# Fitting a Nanobody to a DUF192 Domain

How does a binder grip a surface where charged, polar and greasy groups sit side by side? The target, a DUF192 domain-containing protein from Actinomycetota, presents a helix and neighbouring loops that mix arginines, aromatic rings and exposed backbone. Covering hydrocarbon is generally favourable, but burying a polar group costs energy unless a new partner replaces its water.

Target sequence: MGSRVDGRGVLAGVADGVPVEVAASYRARTRGLLGRDGIAGALLLTPASGVHTFGMRFAIDVAYLDREFRVLAVRTMRPGRLGRPRVRARHVLEAEAGAMARWGLRPGVRVEVRAEGS

Starting nanobody: EVQLVESGGGVVQPGGSLRLSCAASGFTISDSIMAWYRQAAGIERELIASITLFGVTSYVDSVKGRFTISRDNSENTMYLQMNSLRAEDTGLYYCARIDLFDPPRTYWGQGTLVTVSS

Predicted structure:
Amino acid sequence: MGSRVDGRGVLAGVADGVPVEVAASYRARTRGLLGRDGIAGALLLTPASGVHTFGMRFAIDVAYLDREFRVLAVRTMRPGRLGRPRVRARHVLEAEAGAMARWGLRPGVRVEVRAEGS
Amino acid sequence: EVQLVESGGGVVQPGGSLRLSCAASGFTISDSIMAWYRQAAGIERELIASITLFGVTSYVDSVKGRFTISRDNSENTMYLQMNSLRAEDTGLYYCARIDLFDPPRTYWGQGTLVTVSS
Repeated sequence: MGSRVDGRGVLAGVADGVPVEVAASYRARTRGLLGRDGIAGALLLTPASGVHTFGMRFAIDVAYLDREFRVLAVRTMRPGRLGRPRVRARHVLEAEAGAMARWGLRPGVRVEVRAEGS
Repeated sequence: EVQLVESGGGVVQPGGSLRLSCAASGFTISDSIMAWYRQAAGIERELIASITLFGVTSYVDSVKGRFTISRDNSENTMYLQMNSLRAEDTGLYYCARIDLFDPPRTYWGQGTLVTVSS
């Protein structure tokens, strides 16, 4: 993606069919899930290798992904925290707390994100 | 070039107050995540307060109710009002710009020393 355009997609493979919001602009990536009371699917921050929960109203699961969308680490983050940046991370996936365990996301698993058709 | 210049540190009695300033240049603070860190001797820098580009503030428990982070966007300046100072608040205070994306980086000022002493 040559420009930082926000969008939508779906997860494929391990979390097949989960809707994904794509936050690519600086403001969208920084806003994250601010102002919400939850999320039904996932939010993909791309590019990103860090994450924050400043001002959030709920805890989230965070997966750090490398360039090939392979999980480097999964963390549950309470509101008001600054996540440790990961040198190899190029994307960050966010979901409700507990969701990534239910989906089977763990280090080594590859996540596939397919853009939604028109 | 990003530059952050702290001022307002000094020597103060326990229970006293200080207001720290962070003059920013090379970027617009209202477009950024801004934070104050402090560093006591022999301890790593710790995040104590943050303000998002959306104006949402967060504090660590040890300073909640005593410290207030704020900004003046027209002067491109961030502040930390410190009240009810304690001996354990002694340290070097840094303002920071936290960039979590493209690539992740924290930009630091040179620090301003706060000494709380009888």

All structures and binding changes here are computational predictions, not experimental observations. Numbering runs sequentially along each chain, without an antibody scheme. Every swap is in the nanobody, and target residues are marked as such. Each mutant is built on, and compared with, the current lead, initially the starting design.

## 1. F54->S + S58->F

What happens when F54->S + S58->F moves an aromatic ring along CDR2?

Prediction: Binding is expected to be far weaker. Binder F54 originally lies against target R27, T30, R31 and L34, while S58 meets the target's own F54. The mutant cannot be placed reliably, and this pair alone cannot tell us which swap is responsible.

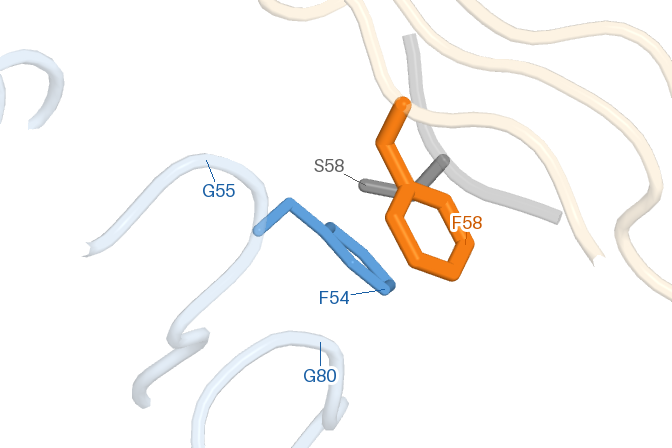
S58->F beside target F54, G55 and G80, with the old side chain gray, the new one orange and target residues blue. Each close-up shows one of several predicted models, with close polar atoms joined by dashes; the description keeps to bonds found in a majority of the models.

## 2. D102->E

Does lengthening a CDR3 acid with D102->E matter?

Prediction: The mutant ranks about the same, so D102 stays. Both acids form salt bridges with target R4 and R29, whose flexible side chains probably accommodate the extra methylene.

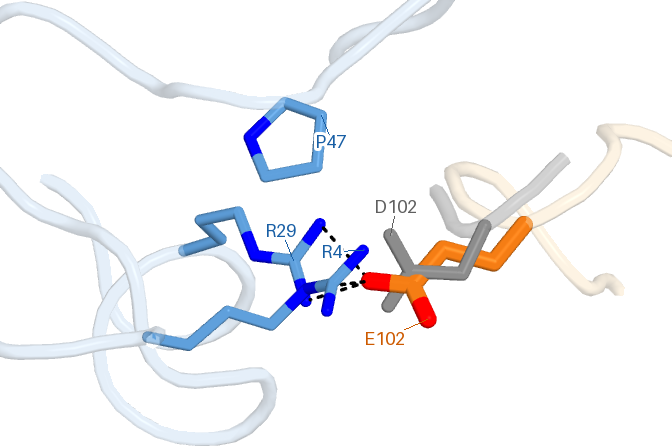
D102->E with target R4, R29 and P47.

## 3. F54->L

What does F54->L, from aromatic to aliphatic, do in CDR2?

Prediction: The swap is expected to hurt. Phenylalanine offers a broad face to the target helix, including R27 and R31, and arginine often rests against aromatic rings. Leucine may cover this surface less well, though its placement is uncertain.

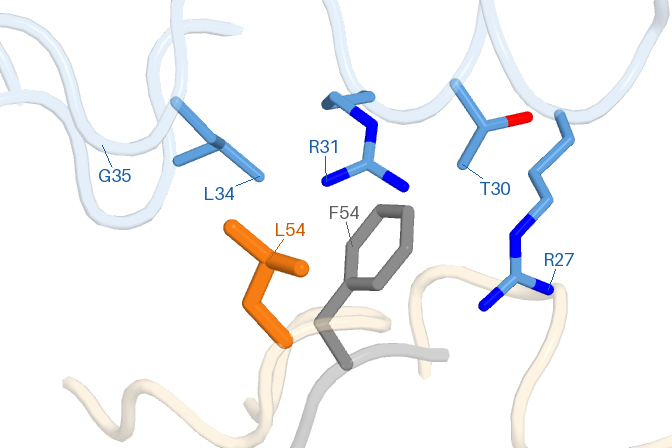
F54->L with target R27, T30, R31, L34 and G35.

## 4. L53->F

And the opposite exchange next door, L53->F?

Prediction: This mutant ranks worse. L53 rests against target T30, and no dependable arrangement emerges with phenylalanine. A rigid ring may fit this part of the helix less comfortably than leucine.

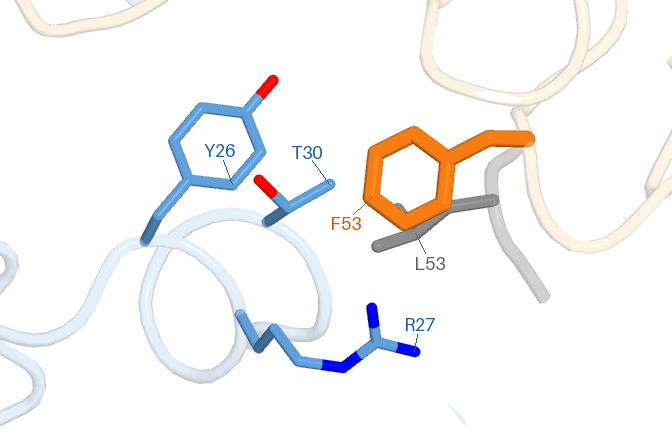
L53->F with target Y26, R27 and T30.

## 5. F101->D

How does CDR3 respond to another acid, through F101->D?

Prediction: The predicted effect is negative. F101 nestles among target Y26, R29, T30 and A48. Aspartate might seem a natural partner for the arginine, but it removes nonpolar surface and is costly to bury. That explanation is an inference, since the mutant's binding geometry is unresolved.

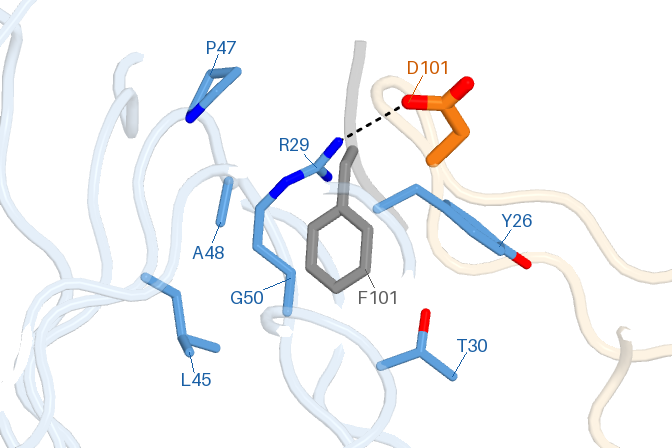
F101->D with target Y26, R29, T30, A48 and their neighbours.

## 6. F54->A

What if F54->A trims this CDR2 side chain to a methyl group?

Prediction: The mutant ranks far worse. It has no trustworthy modelled placement, but alanine could hardly span target R27, T30, R31 and L34 as the ring does. Leucine's milder penalty suggests that coverage matters here.

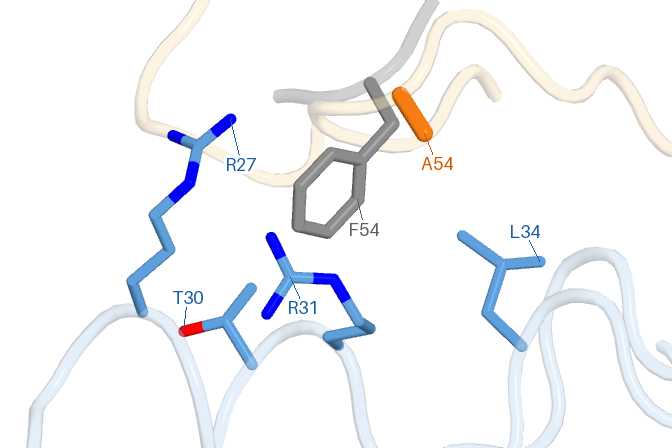
F54->A with target R27, T30, R31 and L34.

## 7. F101->L

What follows from F101->L, which keeps this CDR3 position hydrophobic?

Prediction: Predicted binding is weaker. Leucine's contacts cannot be assigned with confidence. Since both it and aspartate fall short, the niche formed by target Y26, R29, T30 and A48 probably favours the ring's size and shape as well as its greasiness.

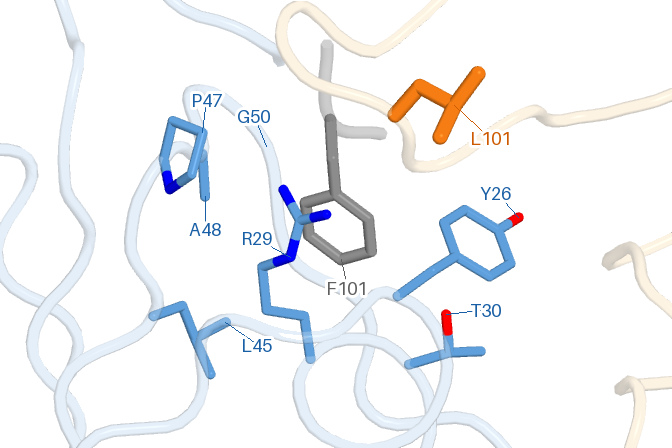
F101->L laid onto the earlier design's pose, near target Y26, R29, T30 and A48.

## 8. S32->Y

What does a larger CDR1 side chain, S32->Y, do?

Prediction: The swap is expected to help, and this mutant becomes the current lead. S32 has no persistent contact, and tyrosine only grazes target Y26. Elsewhere, F101 gains a backbone-to-backbone hydrogen bond with target S49, and D102 meets target P47. The benefit may therefore come partly from how CDR3 settles.

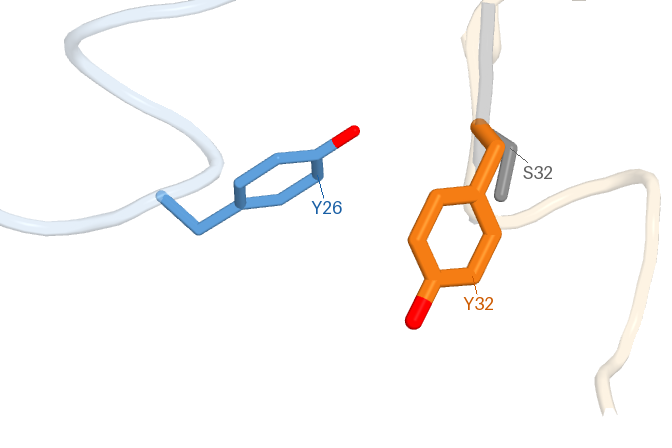
S32->Y with target Y26.

## 9. I33->Y

With Y32 carried forward, what about a second CDR1 tyrosine, I33->Y?

Prediction: The predicted effect is strongly negative. I33 sits among target T30, H52 and F54 in the starting complex, a space that may be too tight for a long ring with a polar tip. The mutant yields no reliable structure to check this against.

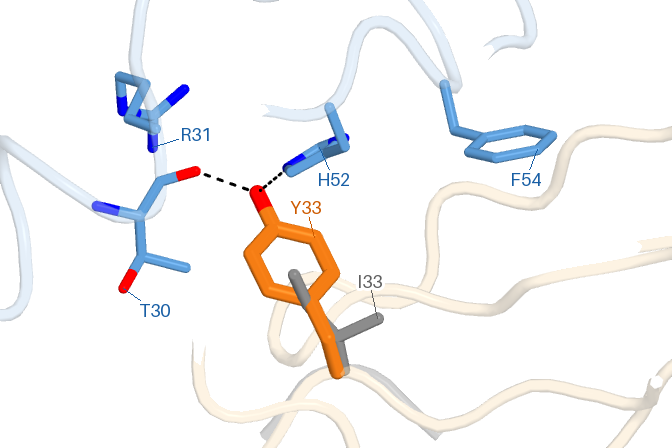
I33->Y with target T30, R31, H52 and F54.

## 10. F54->L

How does F54->L in CDR2 fare now that Y32 is present?

Prediction: It ranks far worse than the current lead. Again the ring that covers the target helix is removed, and again the docking is uncertain. The preference for phenylalanine holds in both backgrounds.

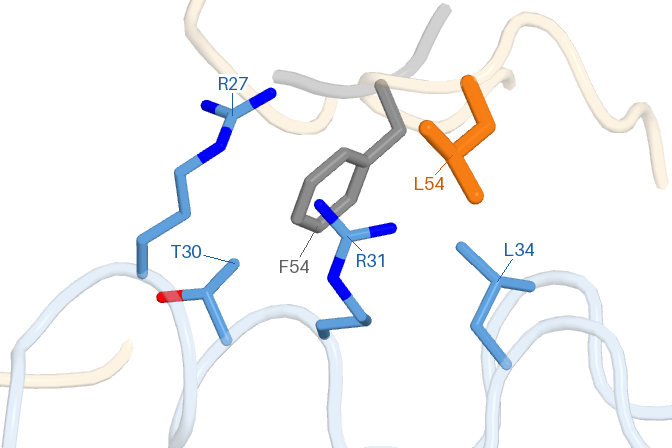
F54->L with target R27, T30, R31 and L34.

## 11. L100->Y

What happens when L100->Y puts another ring in CDR3?

Prediction: Modelled binding is much weaker. L100 fits against target G50, V51, H52 and L82, and its backbone hydrogen-bonds to that of target G50. Tyrosine cannot be positioned with confidence, but its bulk could pry those backbones apart.

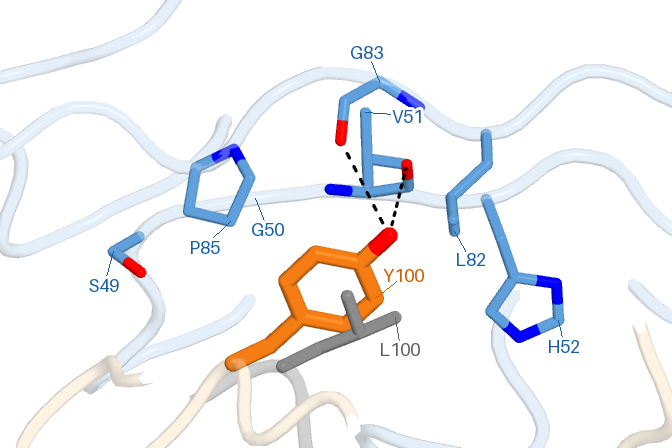
L100->Y with target G50, V51, H52, L82 and their neighbours.

## 12. T52->I

How much does T52->I, exchanging one branched CDR2 residue for another, change?

Prediction: The mutant ranks far better and becomes the current lead. T52 touches target F54, whereas isoleucine reaches both target H52 and F54. Replacing a hydroxyl with hydrocarbon plausibly suits these rings. The gain comes even though I33 loses target H52 and binder F54 loses target L34.

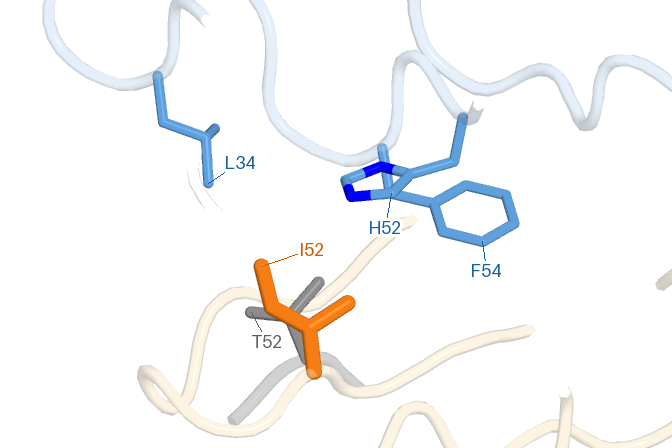
T52->I with target L34, H52 and F54.

## 13. P104->Y

Building on Y32 and I52, what does P104->Y do in CDR3?

Prediction: The swap is expected to hurt badly. P104 lies against target S49 and P85, and the mutant finds no convincing placement. With P103 still restricting the backbone, the loop may be unable to orient a larger side chain.

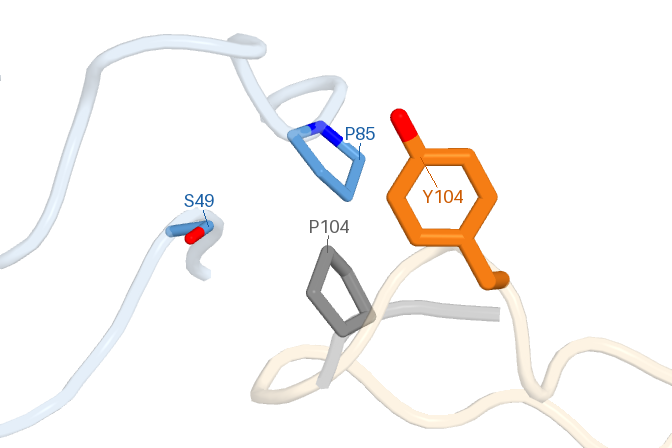
P104->Y laid onto the earlier design's pose, with target S49 and P85.

## 14. Y32->W + S58->W

What do two tryptophans, Y32->W + S58->W, bring to CDR1 and CDR2?

Prediction: Predicted binding is far weaker. Yet W32 engages target Y26 more fully than tyrosine does, and W58 keeps serine's contact with target F54 while reaching target G80 and hydrogen-bonding to its backbone. These contacts do not explain the loss, and neither swap is tested alone. A busier interface need not be a better one.

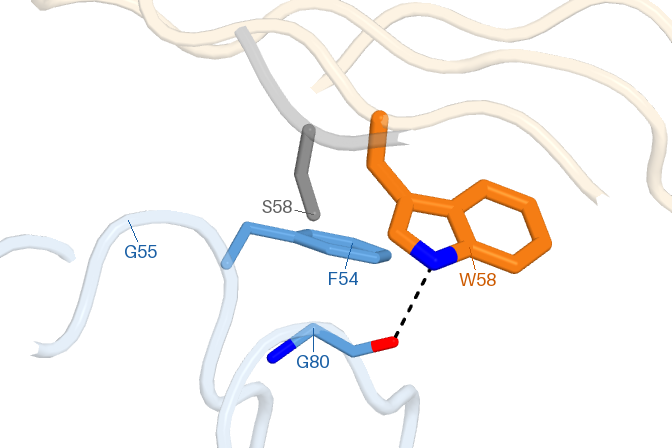
S58->W with target F54, G55 and G80.

## 15. L53->F + D102->G

How does L53->F + D102->G, adding bulk in CDR2 and removing it in CDR3, turn out?

Prediction: The pair ranks far worse. F53 meets the same target residues as leucine: Y26, R27 and T30. G102 makes a backbone hydrogen bond to target S49 but forfeits the salt bridges to target R4 and R29, and nearby contacts shift. Losing the charge plausibly costs something, although L53->F is also unfavourable by itself in the starting design.

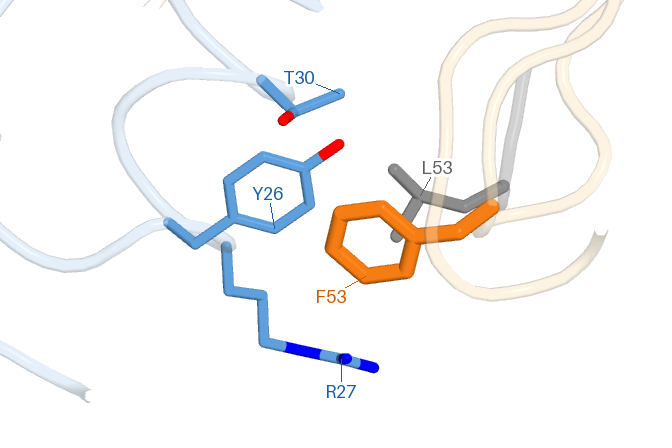
L53->F with target Y26, R27 and T30.

## 16. T106->I

What about T106->I, near the end of CDR3?

Prediction: The computed effect is negative. Neither residue keeps steady contact with the target, so the interface offers no direct explanation.

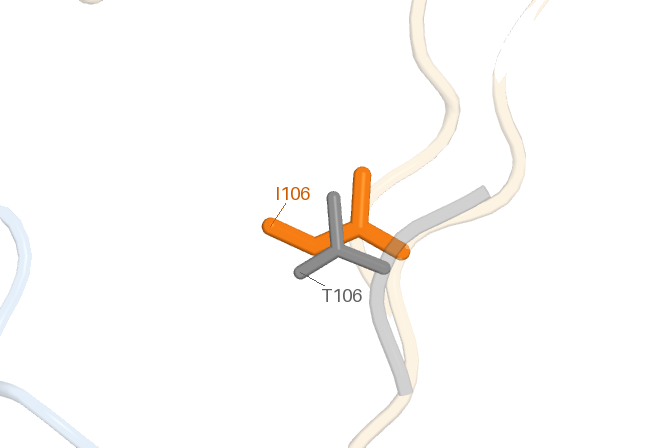
T106->I, with no target residue close enough to be drawn.

## 17. V56->S

What does making CDR2 more polar with V56->S do?

Prediction: Binding is expected to be weaker. V56 only brushes target G55, while serine contacts target L34. Other contacts appear, including a hydrogen bond from S58 to the backbone of target G55, but L53 leaves target Y26 and F101 loses its backbone bond with target S49. The losses may outweigh the gains, though the contacts alone do not settle it.

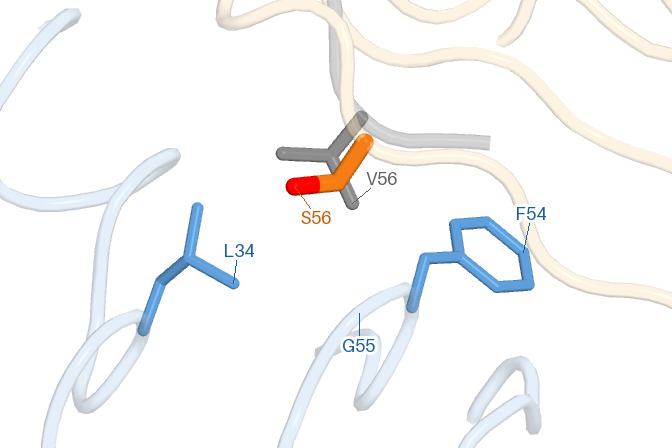
V56->S with target L34, F54 and G55.

## 18. P103->G + P104->Y

What happens when P103->G + P104->Y replaces both CDR3 prolines?

Prediction: The predicted effect is positive, making this the current lead. G103 lightly touches target S49, where P103 has no steady contact. Y104 keeps proline's contacts with target S49 and P85, adds target G50 and hydrogen-bonds to the backbone of target G83. Meanwhile, I52 shifts from target F54 to target T30, F101 loses its backbone bond with target S49, and D102 leaves target P47.

Since P104->Y alone ranks far worse on the same lead, glycine probably supplies the freedom that tyrosine needs. Its effect without the tyrosine is untested.

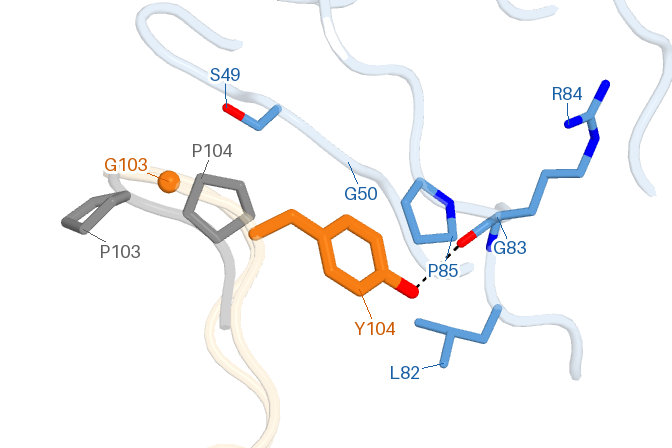
P103->G + P104->Y with target S49, G50, L82, G83, R84 and P85.

## What does this target want?

The best design, mutant 18, carries S32->Y + T52->I + P103->G + P104->Y, and its predicted binding is far stronger than that of the start.

Final sequence: EVQLVESGGGVVQPGGSLRLSCAASGFTISDYIMAWYRQAAGIERELIASIILFGVTSYVDSVKGRFTISRDNSENTMYLQMNSLRAEDTGLYYCARIDLFDGYRTYWGQGTLVTVSS

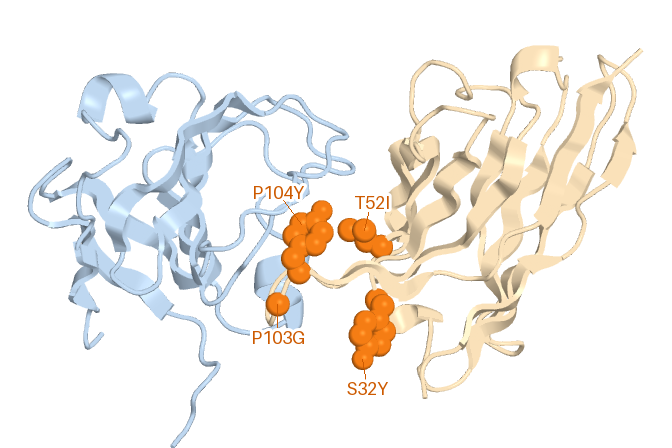
The whole final complex, with the target pale blue, the binder pale orange and side chains that differ from the start as orange spheres.

The predictions favour phenylalanine at binder positions 54 and 101, covering the target helix around T30 and its arginines. They favour aliphatic side chains at I33, I52, L53 and L100, with the backbone of L100 paired to target S49 and G50. An acid of either length at binder position 102 bridges target R4 and R29. Tyrosine is preferred at binder position 32, perhaps indirectly, and at 104 when G103 precedes it.

They argue against shrinking either phenylalanine, putting rings at binder positions 33, 53 or 100, introducing Y104 beside P103, and making V56->S or T106->I. Aromatics at binder position 58 and removal of the acid at 102 also warrant caution, though both appear only in paired swaps.